A proline flanked by a tryptophan and two acidic residues marks the loop at the center of this site on the target, a glyoxalase/fosfomycin resistance/dioxygenase domain-containing protein. The binder is an antibody Fv. Every structure and outcome here comes from a computational prediction, and none has been confirmed by experiment.

Target sequence: MNIYTTFGTNDLTRAVRFYDAVFAVLDQPRLPDWPEGWAGWGQDYDNGTGFWVCAPFDGSPASTGNGTMVGFPAKNAAQVRAFHAAGLAHGGTDAGGPGTRPYYGPDFYVAYLRDPDGNKISCFYYHYDPATDAGA

Starting binder: VH: EVQLQQSGAELVKPGASVKLSCTASGFTYNYFYMHWVKQRPEQGLEWIGRIDMGLGEVKYDPKFQGKATITADTSSNAAYLQLSSLTSEDTAVYFCARLGIDGSYWGQGTLVTVSS VL: DIVLTQSPASLAVSLGQRATISCRASESVTFLGMDLLHWYQQKPGQPPKLLIYRASNLESGIPTRFSGSGSRTDFTLTINPVEADDVATYYCQQAVLSPKAFGGGTKLEIK

Here is the predicted structure of the unmutated complex.
Amino acid sequence: MNIYTTFGTNDLTRAVRFYDAVFAVLDQPRLPDWPEGWAGWGQDYDNGTGFWVCAPFDGSPASTGNGTMVGFPAKNAAQVRAFHAAGLAHGGTDAGGPGTRPYYGPDFYVAYLRDPDGNKISCFYYHYDPATDAGA
Amino acid sequence: EVQLQQSGAELVKPGASVKLSCTASGFTYNYFYMHWVKQRPEQGLEWIGRIDMGLGEVKYDPKFQGKATITADTSSNAAYLQLSSLTSEDTAVYFCARLGIDGSYWGQGTLVTVSS
Amino acid sequence: DIVLTQSPASLAVSLGQRATISCRASESVTFLGMDLLHWYQQKPGQPPKLLIYRASNLESGIPTRFSGSGSRTDFTLTINPVEADDVATYYCQQAVLSPKAFGGGTKLEIK
Repeated sequence: MNIYTTFGTNDLTRAVRFYDAVFAVLDQPRLPDWPEGWAGWGQDYDNGTGFWVCAPFDGSPASTGNGTMVGFPAKNAAQVRAFHAAGLAHGGTDAGGPGTRPYYGPDFYVAYLRDPDGNKISCFYYHYDPATDAGA
Repeated sequence: EVQLQQSGAELVKPGASVKLSCTASGFTYNYFYMHWVKQRPEQGLEWIGRIDMGLGEVKYDPKFQGKATITADTSSNAAYLQLSSLTSEDTAVYFCARLGIDGSYWGQGTLVTVSS
Repeated sequence: DIVLTQSPASLAVSLGQRATISCRASESVTFLGMDLLHWYQQKPGQPPKLLIYRASNLESGIPTRFSGSGSRTDFTLTINPVEADDVATYYCQQAVLSPKAFGGGTKLEIK
């Protein structure tokens, strides 16, 4: 499934600095040129696939949706940890440290953040094996 | 109210450089592009380039690469257009503008006259 | 780069009649379903004045005799009825990608 997602922001420059930092960990540079007020990362599939931040279209302040979360896949657990650390260093807040969770399978390694606008995101790796994790 | 105020007219000699300014006020967002647009006498509008006022990133039309240098001062919400190695073909009105998805705002224009 | 081709380059219309100006883009100017194509009026010595944004939305304070239509690559500005105050040059402009291309302009005159 090729989809795009948007999160609202009240400070686009602040949001861009945060997302540049976390996506640099995942080797996802910001897409180079898009309409004013939008910033995007991820695959440029037919112009518009990926993850976007923008001011709300109606001009009202951005707000978060309870239960809304966007997850980003990592290549390994080290990237999940680095993603989480980069977000904390660039204006994000912790929403769940890197690791497995008892109610998920032992091979699902995940970290959670809130971006500077309070939007919830995760970074995850599906094939976690603690025997191969040098940083464990 | 959104306003773009540009610096005054310039009379310069060939080979010189000139630096034009544009100061924005009344914007509700702290992230936007400032565009520069050239219009020769009785000619059409040519897009020169734009700067991201928050991040300082610049993009140019290839034909102005090396001719134009766009900079900004985010603390004063001002953008600058420097034109180098001026020739008679640089005689034009230069506009700063916001060219967004919901419309546009334009400065009053700055006339640059290159005269030998 | 997106190239905008306006036609005609000049147009003479009788007062009270309809003027139609075309703008064709070399590639789609659509972003997430929005056609980011704007129309401007420019009179001598003045900056361009926004008439229509996103193909068909009338800017505040612009008379309803101005309208825009079209999508993706083919767009039209219509002035109906034409009044003496409408003598100007009209430009289309796309706001999708840099360079933010302008059409070559259409000069409207009263015949």

Binder residues carry H: for the heavy chain or L: for the light chain, and residues without a prefix belong to the target. Numbering runs sequentially along each chain.

In the starting model, H:Arg50 and H:Lys59 form salt bridges with Asp33, while H:Tyr33 and H:Arg98 meet Glu36. CDR-L1 covers Pro35 and nearby aromatic residues, and the heavy chain reaches a helix bearing Leu12, Thr13 and Val16. Each mutant is made from and compared with the baseline, the best design so far.

With L:Phe31→Leu/L:Val96→Ile, predicted affinity decreases. L:Phe31 in CDR-L1 rests against Trp34, Pro35, Trp38 and Trp52, whereas L:Val96 in CDR-L3 only grazes Trp34 and Pro35. The mutant cannot be placed reliably, so its contacts are unknown. Losing the ring is a plausible cause, but the two mutations are not separated here.

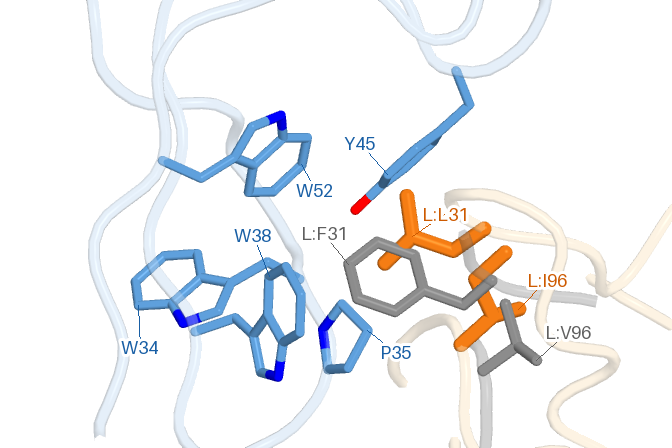
L:Phe31→Leu/L:Val96→Ile near Trp34, Pro35, Trp38 and Trp52, with old side chains gray, new ones orange and target residues blue. The close-ups each come from a single predicted structure, whose polar contacts are dashed; the description keeps to bonds found in a majority of the models.

H:Arg50→Lys, in CDR-H2, is computed to be unfavorable. The arginine pairs with Asp33, and the lysine version has no dependable modelled arrangement. Since the charge is retained, arginine's longer reach or its flat hydrogen-bonding group may be what matters.

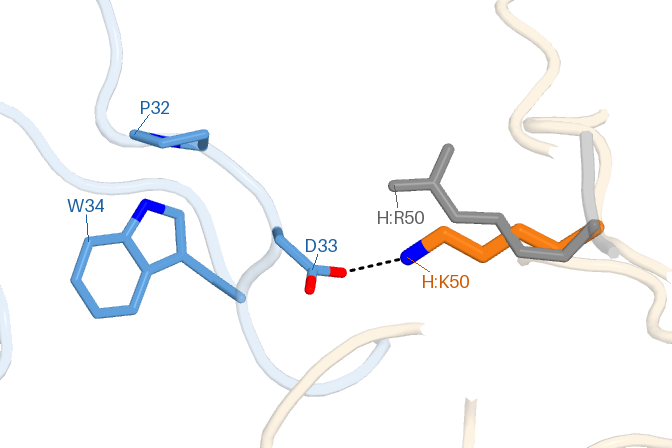
H:Arg50→Lys beside Pro32, Asp33 and Trp34.

For H:Tyr29→Gln/H:Tyr33→Leu/H:Gly54→Trp, computed binding goes down sharply. In the baseline, the CDR-H1 residues H:Tyr29 and H:Tyr33 lie against Ala55 and Glu36 respectively, and H:Gly54 in CDR-H2 skims Thr13 and Arg17. The mutant removes two rings and adds bulk beside the helix. Without a trustworthy structure, the damage cannot be traced to one change.

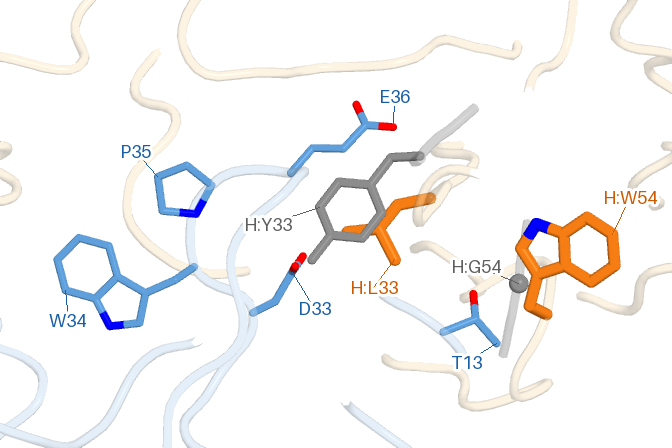
H:Tyr33→Leu and H:Gly54→Trp with Thr13 and the loop from Asp33 to Glu36.

H:Glu57→Gln makes the design far less likely to bind, by the model. This CDR-H2 glutamate forms a salt bridge with Arg30. The mutant's placement is uncertain, but glutamine keeps nearly the same shape while dropping the charge, which points to the ion pair as important.

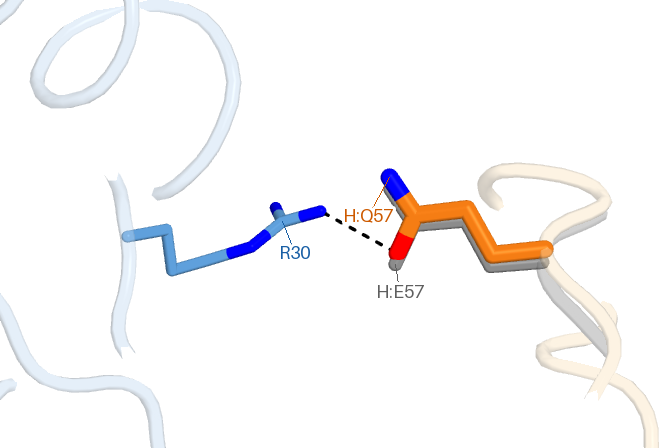
H:Glu57→Gln opposite Arg30.

With L:Phe31→Ile alone, predicted affinity decreases steeply, and the starting design remains the baseline. No reliable complex emerges to show how isoleucine would sit. Together with the leucine mutant, this suggests that hydrophobicity is not enough: a flat aromatic face probably fits Pro35 and the surrounding tryptophans better than a branched chain does.

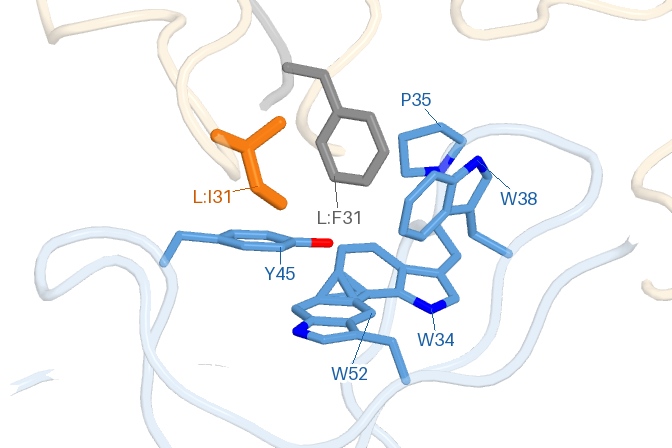
L:Phe31→Ile among Trp34, Pro35, Trp38 and Trp52.

H:Tyr33→Trp is computed to be favorable and becomes the baseline. Tryptophan preserves the packing and backbone hydrogen bond with Glu36 and extends across Trp34 and Pro35. Elsewhere, L:Leu97 gains contact with Asp33, while the H:Arg50 salt bridge disappears, as does the packing of H:Phe32 against Glu36 and L:Phe31 against Trp34. The indole's broader coverage of the loop apparently outweighs these losses.

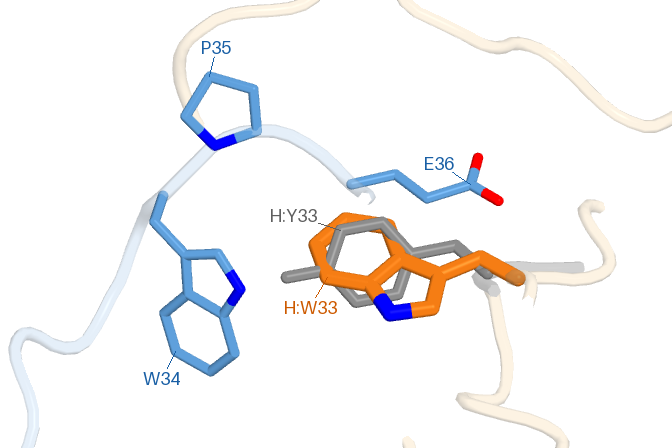
H:Tyr33→Trp alongside Trp34, Pro35 and Glu36.

On adding L:Leu32→Phe/L:Val96→Ala, the modelled interface improves, and both mutations are carried forward. In CDR-L1, the baseline's leucine leans only on Trp38, whereas phenylalanine also reaches Tyr4 and Trp52. The alanine, like the valine, just brushes the target loop. Around Asp33, the H:Arg50 salt bridge returns, and H:Trp33 and H:Lys59 gain packing as L:Leu97 loses it. A fuller aromatic cluster is an attractive explanation, although the alanine may contribute.

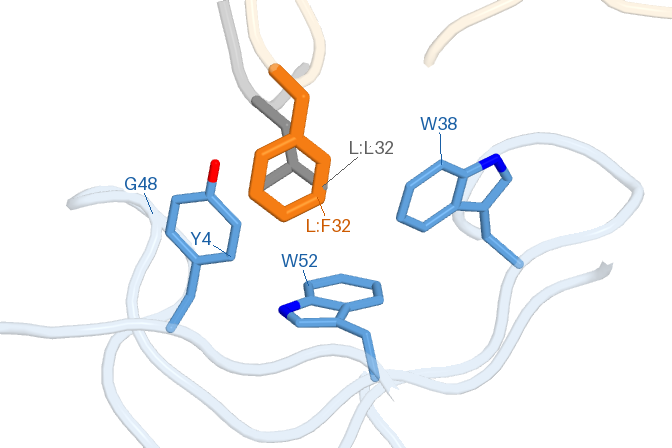
L:Leu32→Phe with Tyr4, Trp38, Gly48 and Trp52.

H:Gly54→Leu is computed to be strongly unfavorable. The glycine lies just within reach of Thr13 and Arg17, and the model finds no convincing placement for the leucine mutant. There may be little room beside the helix, or CDR-H2 may need a backbone shape that glycine adopts most easily.

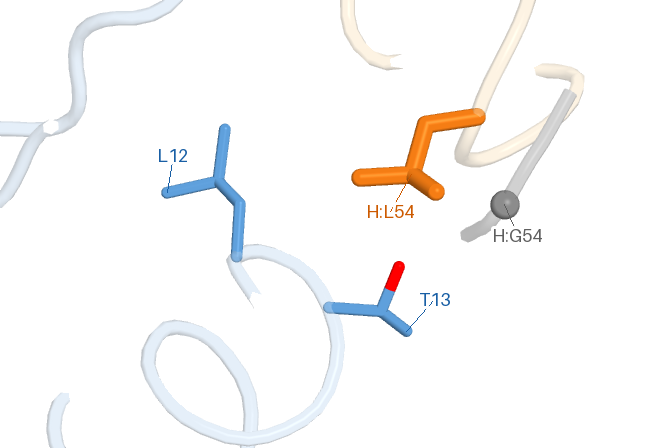
H:Gly54→Leu near Leu12 and Thr13.

For H:Tyr29→Glu/L:Leu97→Arg, computed binding goes up, giving a new baseline. H:Tyr29 by now only grazes Gly59, and the glutamate makes no lasting contact. In CDR-L3, leucine's faint contact with Pro32 and Asp33 gives way to arginine lying against Trp34. Arginine suits an aromatic residue in an acidic loop, but its share of the gain is not isolated.

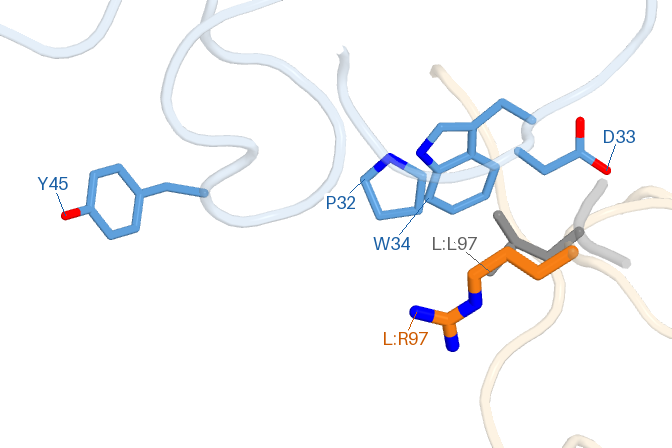
L:Leu97→Arg near Pro32, Asp33, Trp34 and Tyr45.

L:Asp35→Gln leaves predicted affinity about the same and is not kept. Neither side chain at this CDR-L1 position engages the target consistently, which probably explains the indifference to charge.

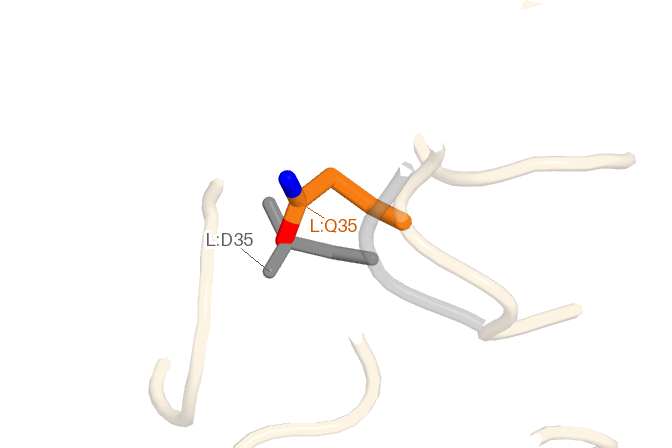
L:Asp35→Gln, with no target residue close enough to be drawn.

Under H:Phe32→Tyr/L:Asp35→Gln/L:Pro99→Lys, computed binding holds roughly level, so the baseline stands. Either ring at H:32 in CDR-H1 skims Glu36, L:Gln35 stays off the target, and the new CDR-L3 lysine just reaches Asp33. H:Asn30 gains packing and a hydrogen bond with Asp11, and L:Arg97 gains a salt bridge with Asp33. Added contacts evidently do not guarantee a better prediction.

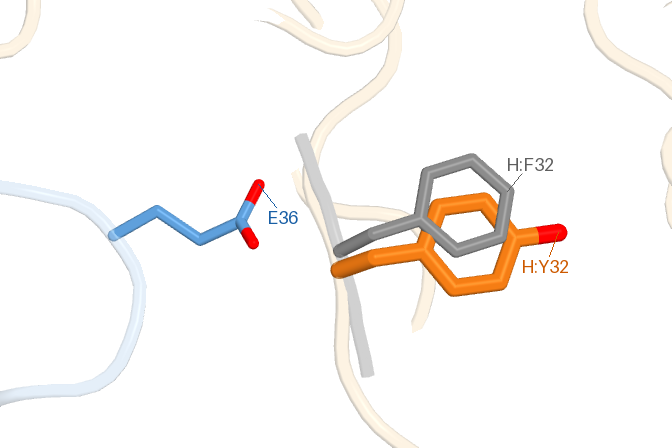
H:Phe32→Tyr beside Glu36.

With H:Trp33→Glu/L:Phe32→Met, the modelled interface deteriorates. Glutamate retains the backbone hydrogen bond and packing with Glu36, but gives up the indole's coverage of Asp33, Trp34 and Pro35 and puts a negative charge close to that of Glu36. Methionine still meets Tyr4 and Trp52, exchanging Gly48 for Trp38. The heavy-chain mutation looks the likelier cause, though neither is tested alone.

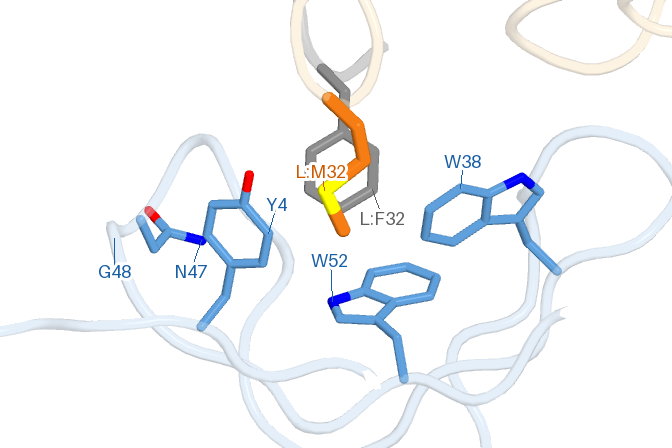
L:Phe32→Met among Tyr4, Trp38, Gly48 and Trp52.

H:Phe32→Tyr/L:Lys100→Ala is computed to be about neutral and is set aside. Alanine removes a CDR-L3 salt bridge to Asp33, while the tyrosine remains at the fringe of Glu36. Among other shifts, H:Lys59 forms its own bridge to Asp33, so one cationic partner may be standing in for another.

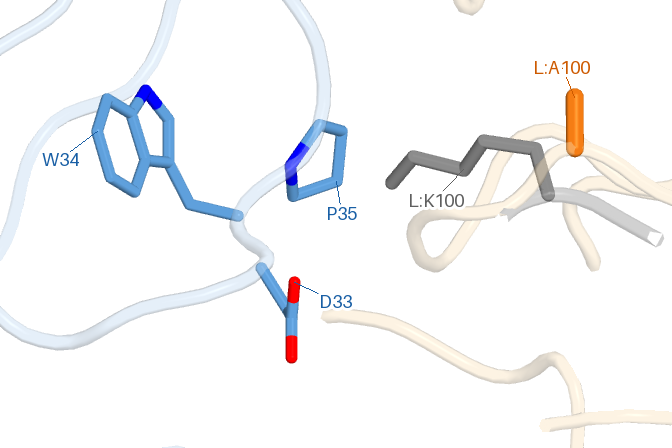
L:Lys100→Ala near Asp33, Trp34 and Pro35.

With H:Phe32→Tyr/L:Pro99→Lys/L:Lys100→Ala, predicted affinity increases, and all three mutations enter the baseline. The tyrosine still only grazes Glu36, and neither new light-chain residue holds a contact with the target. The L:Lys100 salt bridge is lost, along with the packing of H:Ile101 against Pro35. However, L:Arg97 now pairs with Asp33, and L:Ser98 gains a backbone hydrogen bond to Asp33 and a backbone-to-backbone one with Trp34.

Each of these mutations has already appeared in a neutral mutant, so the benefit seems to depend on the combination. Replacing the proline while moving the lysine by one position may let CDR-L3 settle more closely along the target loop.

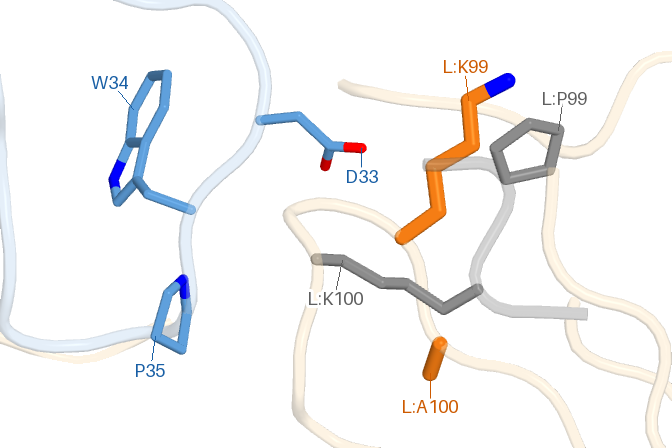
L:Pro99→Lys/L:Lys100→Ala with Asp33, Trp34 and Pro35.

H:Tyr31→Phe/H:Arg98→Asn is about as likely to bind as the baseline, by the model, and is not adopted. In CDR-H1, phenylalanine keeps the tyrosine's contacts with Leu12 and Gly37 and adds Glu36. In CDR-H3, asparagine replaces the salt bridge to Glu36 with a hydrogen bond. Both the hydroxyl and the charge seem dispensable, unless opposing effects cancel.

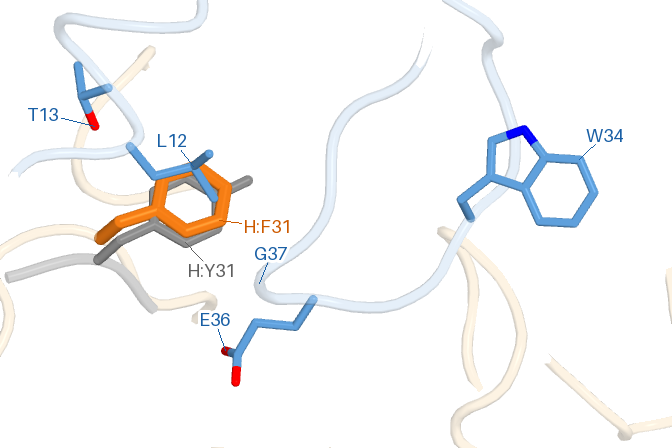
H:Tyr31→Phe near Leu12, Glu36 and Gly37.

For H:Tyr31→Asn/H:Gly54→Tyr/L:Ala96→Trp, computed binding goes down, and the baseline is unchanged. Asparagine holds on to Leu12 but loses Gly37. Tyrosine lies against Thr13, but the glycine's backbone hydrogen bond to Arg17 is gone. Tryptophan presses on Trp34, which alanine only brushed, while L:Ser98 loses its backbone bond to that residue. The new packing, even with added hydrogen bonds from H:Asn30, seems not to repay these losses, though no single mutation can be blamed.

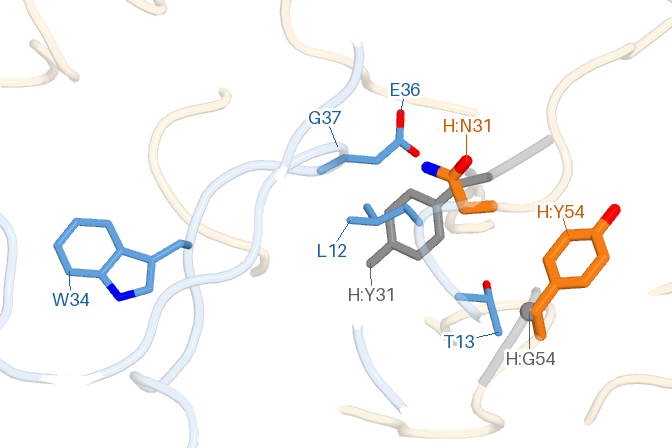
H:Tyr31→Asn and H:Gly54→Tyr with Leu12, Thr13 and Gly37.

The best design overall carries H:Tyr29→Glu/H:Phe32→Tyr/H:Tyr33→Trp and L:Leu32→Phe/L:Val96→Ala/L:Leu97→Arg/L:Pro99→Lys/L:Lys100→Ala. Its predicted affinity is far above that of the start, and its interface is modelled with confidence.

Final binder: VH: EVQLQQSGAELVKPGASVKLSCTASGFTENYYWMHWVKQRPEQGLEWIGRIDMGLGEVKYDPKFQGKATITADTSSNAAYLQLSSLTSEDTAVYFCARLGIDGSYWGQGTLVTVSS VL: DIVLTQSPASLAVSLGQRATISCRASESVTFFGMDLLHWYQQKPGQPPKLLIYRASNLESGIPTRFSGSGSRTDFTLTINPVEADDVATYYCQQAARSKAAFGGGTKLEIK

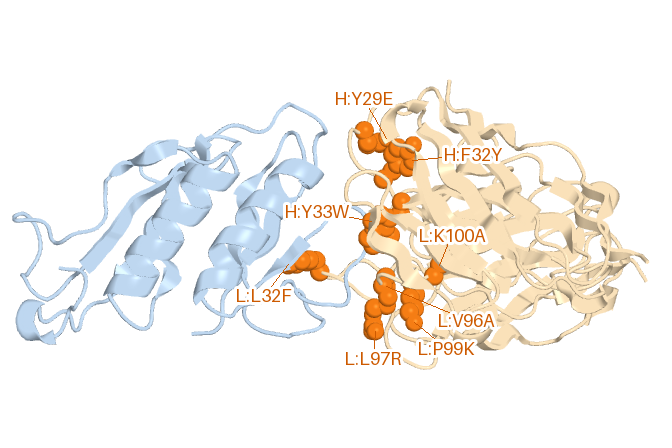
The whole final complex, with the target pale blue, the binder pale orange and side chains that differ from the start as orange spheres.

Against this target, the predictions favor aromatic coverage of the Pro35 loop and the patch beside it: tryptophan at H:33 across Trp34, Pro35 and Glu36, phenylalanine at L:31 against Pro35, Trp38 and Trp52, and probably phenylalanine at L:32 toward Tyr4. They favor a negative charge at H:57 for Arg30, and a CDR-L3 that offers L:Arg97 to Asp33 while L:Ser98 hydrogen-bonds along the loop. At the helix, the favored design keeps glycine at H:54, leucine at H:55 and a ring at H:31. Glu36 appears to accept either a charged or a neutral polar partner at H:98.

The predictions argue against branched aliphatic side chains at L:31, bulk at H:54, neutralizing H:57 and, at least in the starting design, lysine at H:50. Leucine or glutamate at H:33 also looks unfavorable, although each appears only alongside other mutations.